# Fitting a nanobody to the surface of ThiS

How does a binder hold a surface that offers bare backbone, greasy side chains and charges close together? This site on ThiS, a bacterial thiamine biosynthesis protein, combines a glycine- and proline-containing loop, a phenylalanine among valines, and neighbouring arginines. Covering nonpolar atoms is favourable, but polar groups stripped of water need new partners.

The target sequence: MTARSHPCSACPGPVVARSREAMQVWVNGETHEVPEGTTLSALLESLQVGGPGVAVEVNAEVVRRARHPEHHLQAGDRVEIVTFVGGG

The starting nanobody: QVQLVESGGGLVQPGGSLRLSCAASGFPLSSSTHILMGWFRQAPGQGLEAVAAIEISGGTTYYADSVKGRFTISRDNSKNTLYLQMNSLRAEDTAVYYCAAYETYEDDPEGFLDYWGQGTLVTVSS

Predicted complex (target, then binder):
Amino acid sequence: MTARSHPCSACPGPVVARSREAMQVWVNGETHEVPEGTTLSALLESLQVGGPGVAVEVNAEVVRRARHPEHHLQAGDRVEIVTFVGGG
Amino acid sequence: QVQLVESGGGLVQPGGSLRLSCAASGFPLSSSTHILMGWFRQAPGQGLEAVAAIEISGGTTYYADSVKGRFTISRDNSKNTLYLQMNSLRAEDTAVYYCAAYETYEDDPEGFLDYWGQGTLVTVSS
């Protein structure tokens, strides 16, 4: 329901307090705990994902790089990060 | 403007061979210095798996352990086409195979794959 015409004092406040509201996502089959509302780009940065040929999939669908900053993860999301394993 | 179009998928029996093609347009392979191209696959209900990749300028290749010795990635710059030769196919190779590519700018070190084909289905019936 909407309380659209007013700031809602009972609504969740600024995101700062939400650092305690963690959620779990799966990354390559292992659980990771991230703040609620974490973007795919923020997750990838925290995992230091980089190097040649990185592909990212959320719930079996490829998420193109341009969409990473706007893709908000949800609890239980399955993130697959695929990179070419070093021939080097 | 970049477009990747896969072809060559189909039904094949175990032990058989297929050759996948990925025709690129919108950029020439022969003049690209910051392009990595590769093949990924996704079996029904499974996550994405990297299969093989090639650095276009240097020719360096990468292979998943699951396909080494059976699959060969190559390209023909004059045809602007990437290939995946798949030999000794097994039932577990059944998947939709995607061609993908990326190019980087000087200040963009992440190397995420930005261009994807539509996929071509390979079915290996045991």

Numbering runs sequentially along each chain, without an antibody scheme. The structures and binding effects described here, however plausible, are computed rather than measured. Each variant is compared with the parent sequence, meaning the best design up to that point, and all mutations are in the binder.

## The CDR2 and CDR3 loops

The first variant carries Y102V in CDR3, the third antigen-binding loop. The starting design has no reliable placement on the target, so Tyr102 has no assignable contacts. What Y102V produces is essentially unaltered predicted binding, and it is not kept. Val102 only grazes the target's Arg65, and with so uncertain a parent the comparison says little about this position.

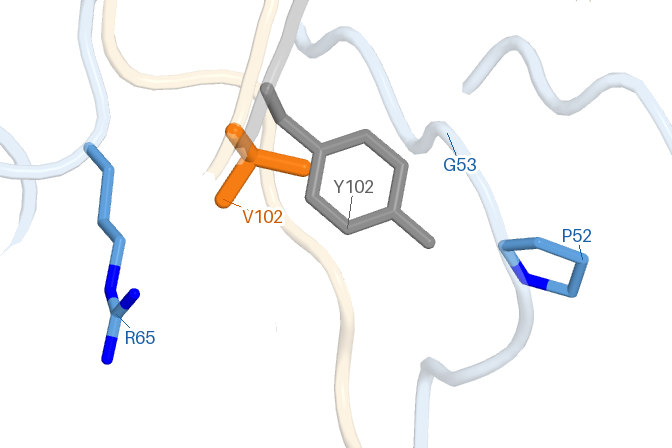
Y102V is shown with the old side chain in gray, the new one in orange, and target residues Pro52, Gly53 and Arg65 in blue. Throughout, dashed lines are the polar contacts of just the one model drawn; the text goes by what most predictions agree on, which may be fewer bonds.

A53I enlarges Ala53 in CDR2, whose contacts are likewise unknown. The variant shows reduced predicted binding and is set aside. Its placement also stays uncertain, so no contact explains the loss.

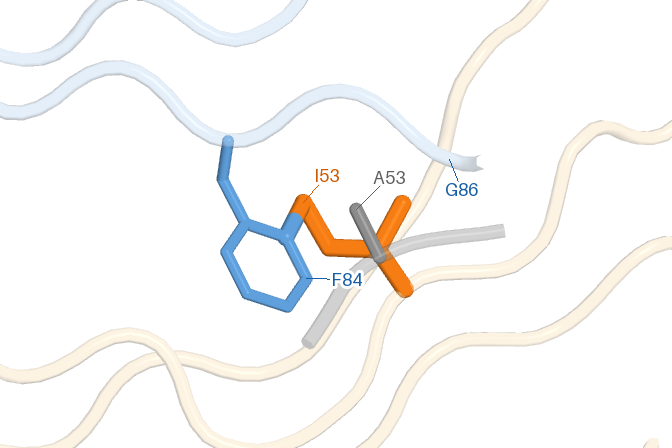
A53I is shown with target residues Phe84 and Gly86.

G111N gives a side chain to Gly111 in CDR3, again with no known partner. What it does to predicted binding is strengthen it greatly, and this variant becomes the parent sequence. The binder now has a defined placement, with Asn111 hydrogen bonding to the target's Arg65. That bond may help, and replacing a flexible glycine may also steady the loop in a shape suited to binding.

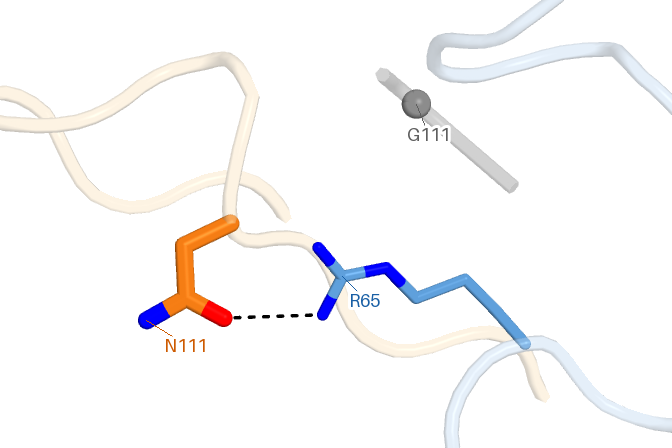
G111N is shown with target Arg65, the old binder laid onto the new pose.

E55I swaps an acid for a hydrocarbon at Glu55 in CDR2, which makes no lasting contact with the target. In this model, the binder appears no better or worse at binding, and the parent stands. Ile55 finds no steady partner either. Elsewhere, the binder's Leu48 loses a backbone hydrogen bond to target Glu57 and its Tyr62 leaves target Val85, apparently at little cost.

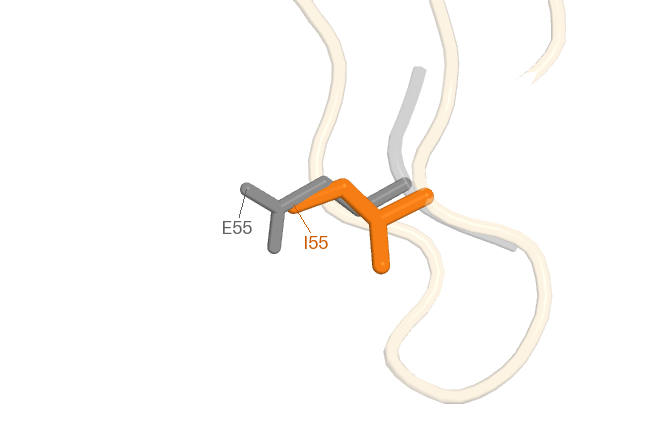
E55I is shown with no target residue near enough to draw.

N111E places a charge where Asn111 hydrogen bonds to the target's Arg65. Grafting it onto the parent leaves the predicted grip about the same, so asparagine stays. Glu111 forms a salt bridge with that arginine, while the backbone of the binder's Glu110 loses its hydrogen bond to it. The gain and loss may roughly cancel.

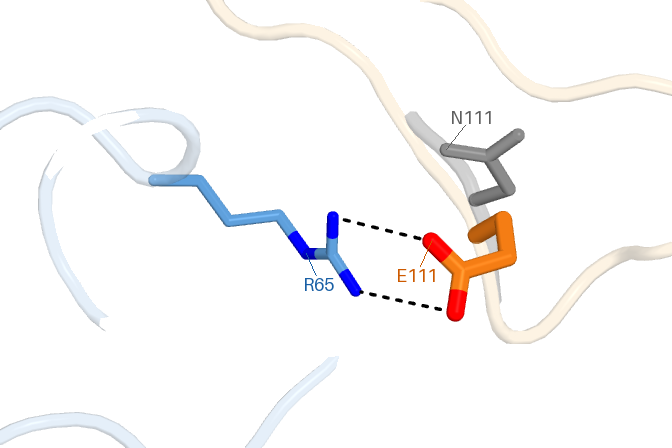
N111E is shown with target Arg65.

## Around the target's glycine-proline loop and Phe84

L36V and Y102Q come together. In the parent, Leu36 of CDR1 rests against target Pro52 and Phe84, while Tyr102 lies along target Pro52, Gly53 and Val54 and hydrogen bonds to the Val54 backbone. Carrying both, the binder is expected to attach far less firmly, and the pair is dropped. It can no longer be placed reliably. Shrinking both side chains plausibly removes needed packing, though neither can be blamed alone.

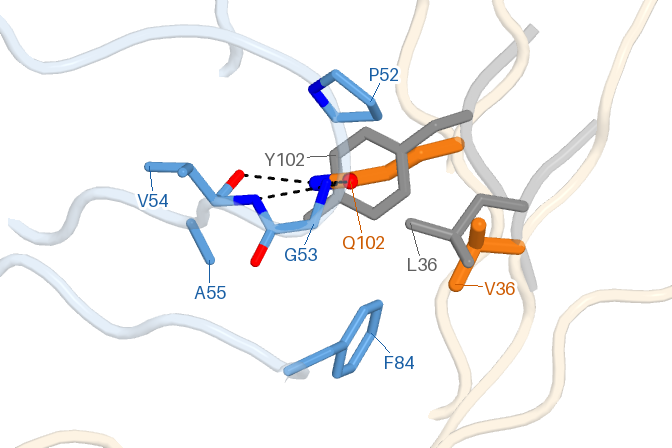
L36V and Y102Q are shown with target Pro52, Gly53, Val54, Ala55 and Phe84.

Y102H changes only the tyrosine lying along that stretch of target backbone. It produces weaker predicted binding, and Tyr102 stays. His102 touches the same residues, but its hydrogen bond goes to the backbone of target Gly53 instead of Val54. The smaller ring probably covers the loop less well and cannot match the reach of tyrosine's hydroxyl.

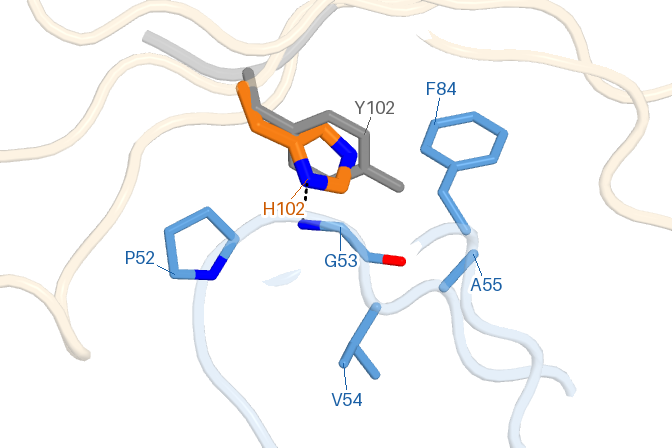
Y102H is shown with target Pro52, Gly53, Val54, Ala55 and Phe84.

Y102E with N111Y replaces the same tyrosine along with the asparagine bonded to target Arg65. The variant shows sharply reduced predicted binding and is not carried forward. Glu102 hydrogen bonds to the target's Gly53 backbone but lacks the ring's packing, and Tyr111 lies against target Gly51.

Their neighbours rearrange too. The binder's Phe112 moves from target Gly51 and Pro52 to Val54 and His68, its Leu113 meets target Gly53, and its Asp114 loses its packing against target Arg64. CDR3 seems to settle into a poorer fit, for which either mutation could be responsible.

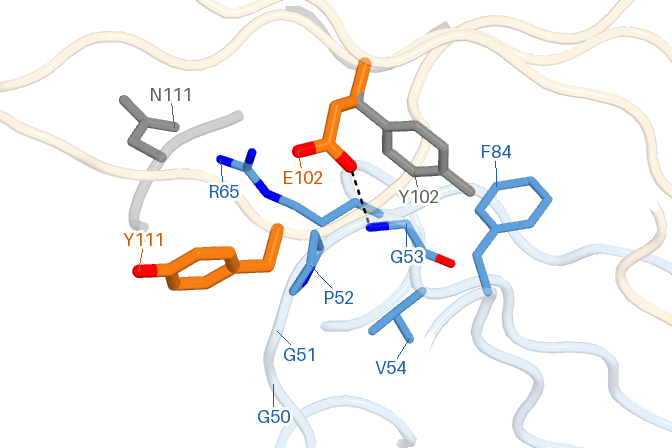
Y102E and N111Y are shown with the target's Gly50 to Val54 stretch, Arg65 and Phe84.

Y102M puts a flexible, nonpolar chain where tyrosine spans target Pro52 to Val54. Its effect on modelled binding is to weaken it, so the parent is retained. Met102 touches only target Gly53 and makes no hydrogen bond. Hydrophobicity alone seems insufficient: in this placement, the exposed backbone appears to suit a broad ring with a polar tip.

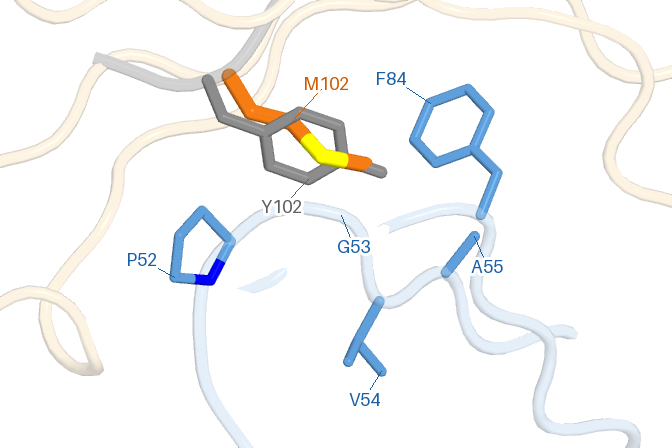
Y102M is shown with target Pro52, Gly53, Val54, Ala55 and Phe84.

A53L and P109I alter Ala53, now seen against target Phe84, and Pro109 in CDR3, which just brushes target Pro52. In this model, the pair leaves the binder much worse at binding and is discarded. No dependable placement remains. Leucine may crowd the phenylalanine, or losing proline may loosen CDR3, but this variant cannot separate the two.

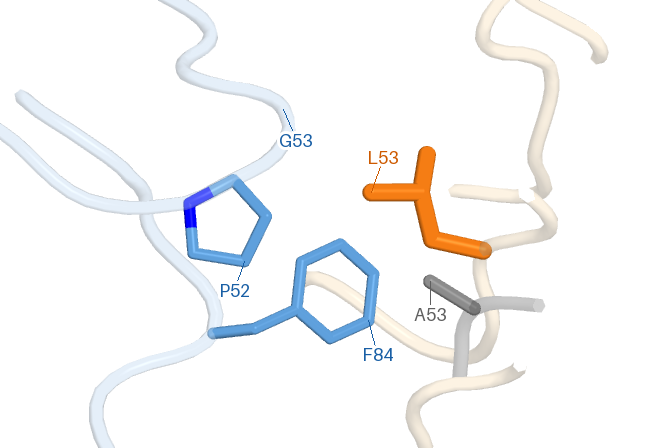
A53L is shown with target Pro52, Gly53 and Phe84.

Y62P removes a CDR2 ring that leans on target Val85. Introducing it leaves the predicted grip essentially unchanged, and tyrosine stays. Pro62 makes only glancing contact with target Phe84, which suggests that the ring's packing here contributes little.

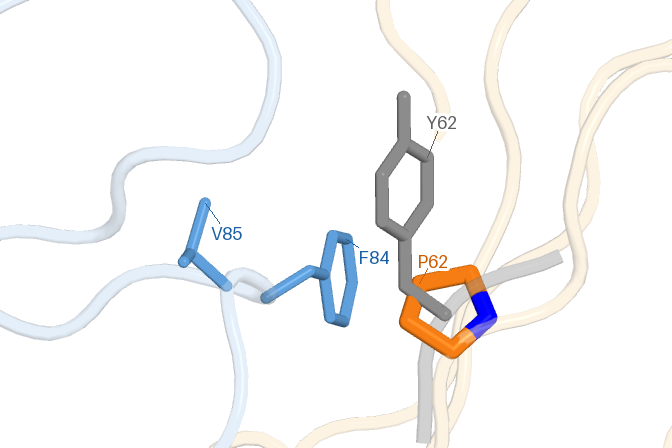
Y62P is shown with target Phe84 and Val85.

## Where CDR3 meets the target's Pro52 and Arg65

F112Y adds a hydroxyl to Phe112, which sits against target Gly51, Pro52 and Arg65. Carrying it, the binder is predicted to attach more firmly, and this becomes the parent sequence. Tyr112 keeps that packing and adds a hydrogen bond to the target's Gly51 backbone. The likely benefit is a polar partner for the backbone at no cost to the ring's fit.

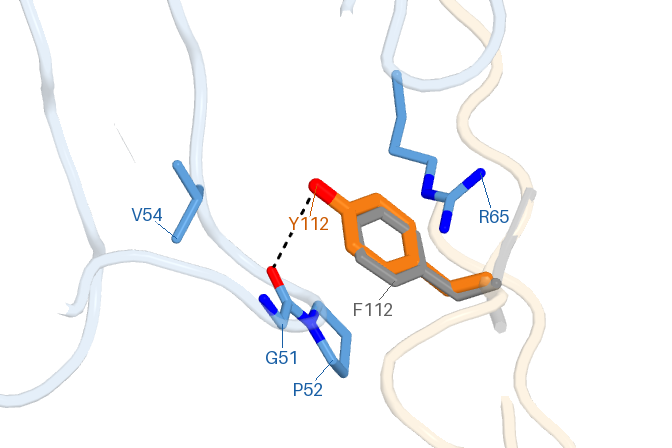
F112Y is shown with target Gly51, Pro52, Val54 and Arg65.

T104W and L113E change Thr104, which contacts target Pro52, and Leu113, which has no steady partner. Together they produce tighter predicted binding, and both enter the parent sequence. Trp104 rests on target Pro52, and Glu113 forms a salt bridge with target Arg65. Aromatic rings pack well against proline and acids complement arginine, so either mutation or both could supply the gain.

Nearby, the binder's Pro109 settles onto target Pro52, and its Tyr112 replaces its Glu110 in making a backbone hydrogen bond to target Arg65. Tyr112 gives up its bond to target Gly51, and the binder's Asp114 stops packing against Arg65. A design can therefore improve while losing a contact that seemed useful earlier.

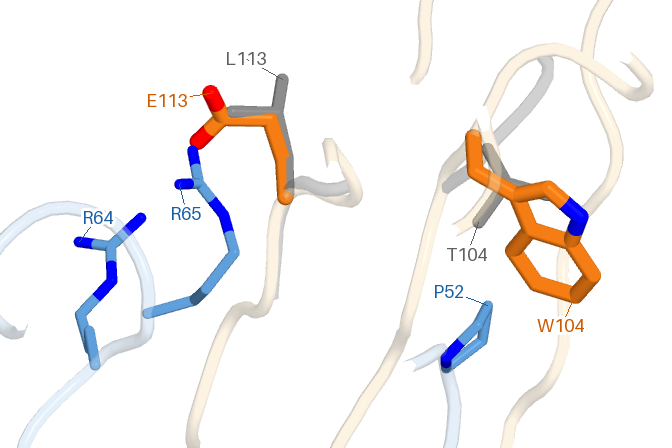
T104W and L113E are shown with target Pro52, Arg64 and Arg65.

## CDR2 and the far end of CDR3

G58S adds a small polar side chain at Gly58 in CDR2, which has no persistent target contact. The variant shows practically unchanged predicted binding and is not kept. Ser58 also lacks a partner, probably explaining the indifference.

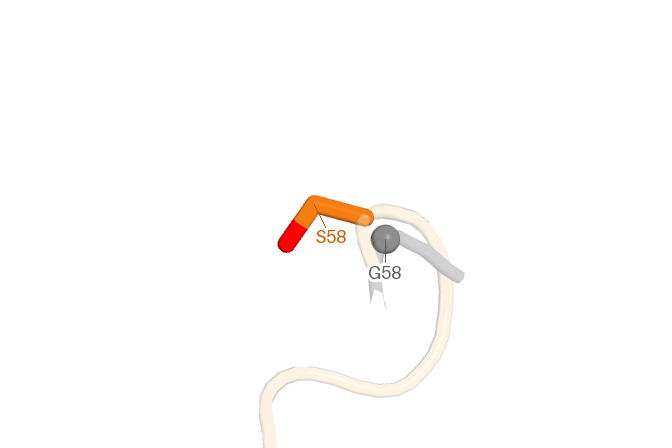
G58S is shown with no target residue near enough to draw.

A53V and D114Y enlarge Ala53, beside target Phe84, and Asp114, which lies against target Arg64 and hydrogen bonds to the Arg65 backbone. What they do to computed binding is weaken it severely, and neither is retained. The binder's placement becomes uncertain. Removing an acid beside the arginines could be costly, as could crowding the phenylalanine. Every variant that enlarges position 53 fares worse, although only A53I tests this alone.

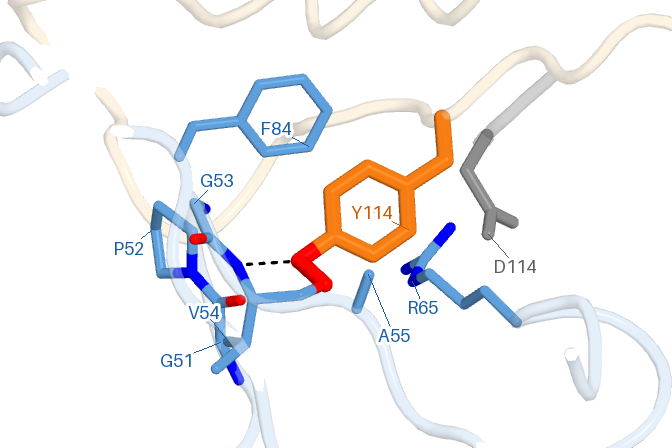
D114Y is shown with the target's Gly51 to Ala55 stretch, Arg65 and Phe84.

N111T replaces Asn111, which in this parent only skims target Arg65. In this model, the binder appears neither better nor worse at binding, and asparagine remains. Thr111 skims the same arginine. This tolerance fits the idea that the earlier gain here owes something to replacing glycine, beyond any particular bond.

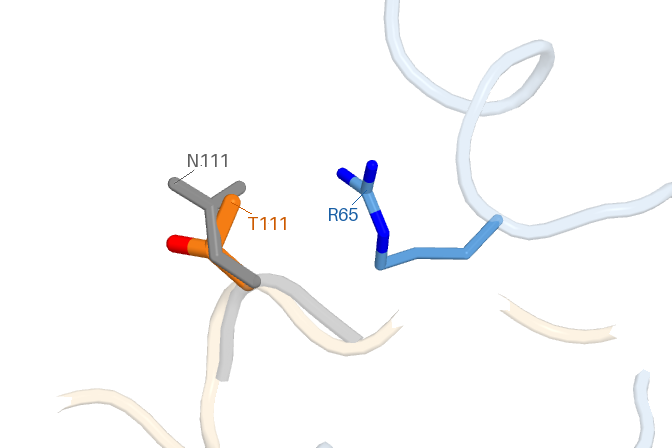
N111T is shown with target Arg65.

## The whole interface

The best design carries T104W, G111N, F112Y and L113E, and is predicted to bind far better than the start, with a well-defined interface.

Its sequence: QVQLVESGGGLVQPGGSLRLSCAASGFPLSSSTHILMGWFRQAPGQGLEAVAAIEISGGTTYYADSVKGRFTISRDNSKNTLYLQMNSLRAEDTAVYYCAAYEWYEDDPENYEDYWGQGTLVTVSS

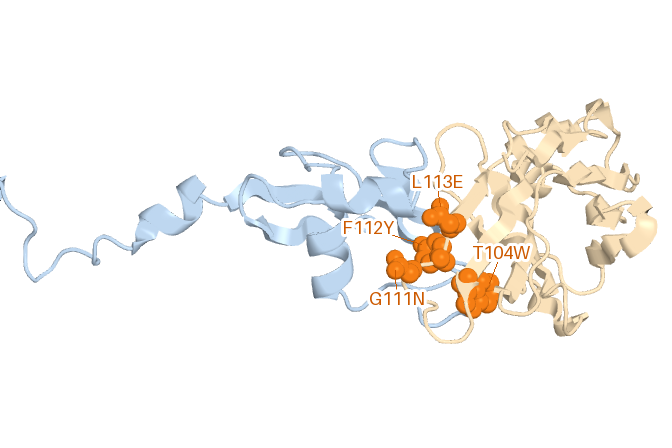
The final complex is shown with the target in pale blue, the binder in pale orange, and side chains that differ from the start as orange spheres.

The unmutated framework supplies part of the modelled interface. The binder's Phe40 meets target Ala55, Val82 and Phe84, and its Trp116 meets target Ala55, Val62 and Arg64. Its Gln42 hydrogen bonds to target Glu57, against which its Leu48 also rests. Its Ala50 joins Ala53 and Tyr62 of CDR2 around target Phe84.

The predictions favor a CDR3 that covers the target's glycine-proline loop with rings: tyrosine at 102 to reach the target's Val54 backbone, tyrosine at 112, and proline retained at 109. They favor tryptophan at 104 together with glutamate at 113, with that glutamate and Asp114 facing the target's arginines. Binder position 111 does better with asparagine than glycine and accepts glutamate or threonine, while positions 55, 58 and 62 tolerate the mutations tried. What the predictions advise against is enlarging the binder's Ala53 beside target Phe84, or trading Tyr102 for a smaller or more flexible side chain once the binder is seated.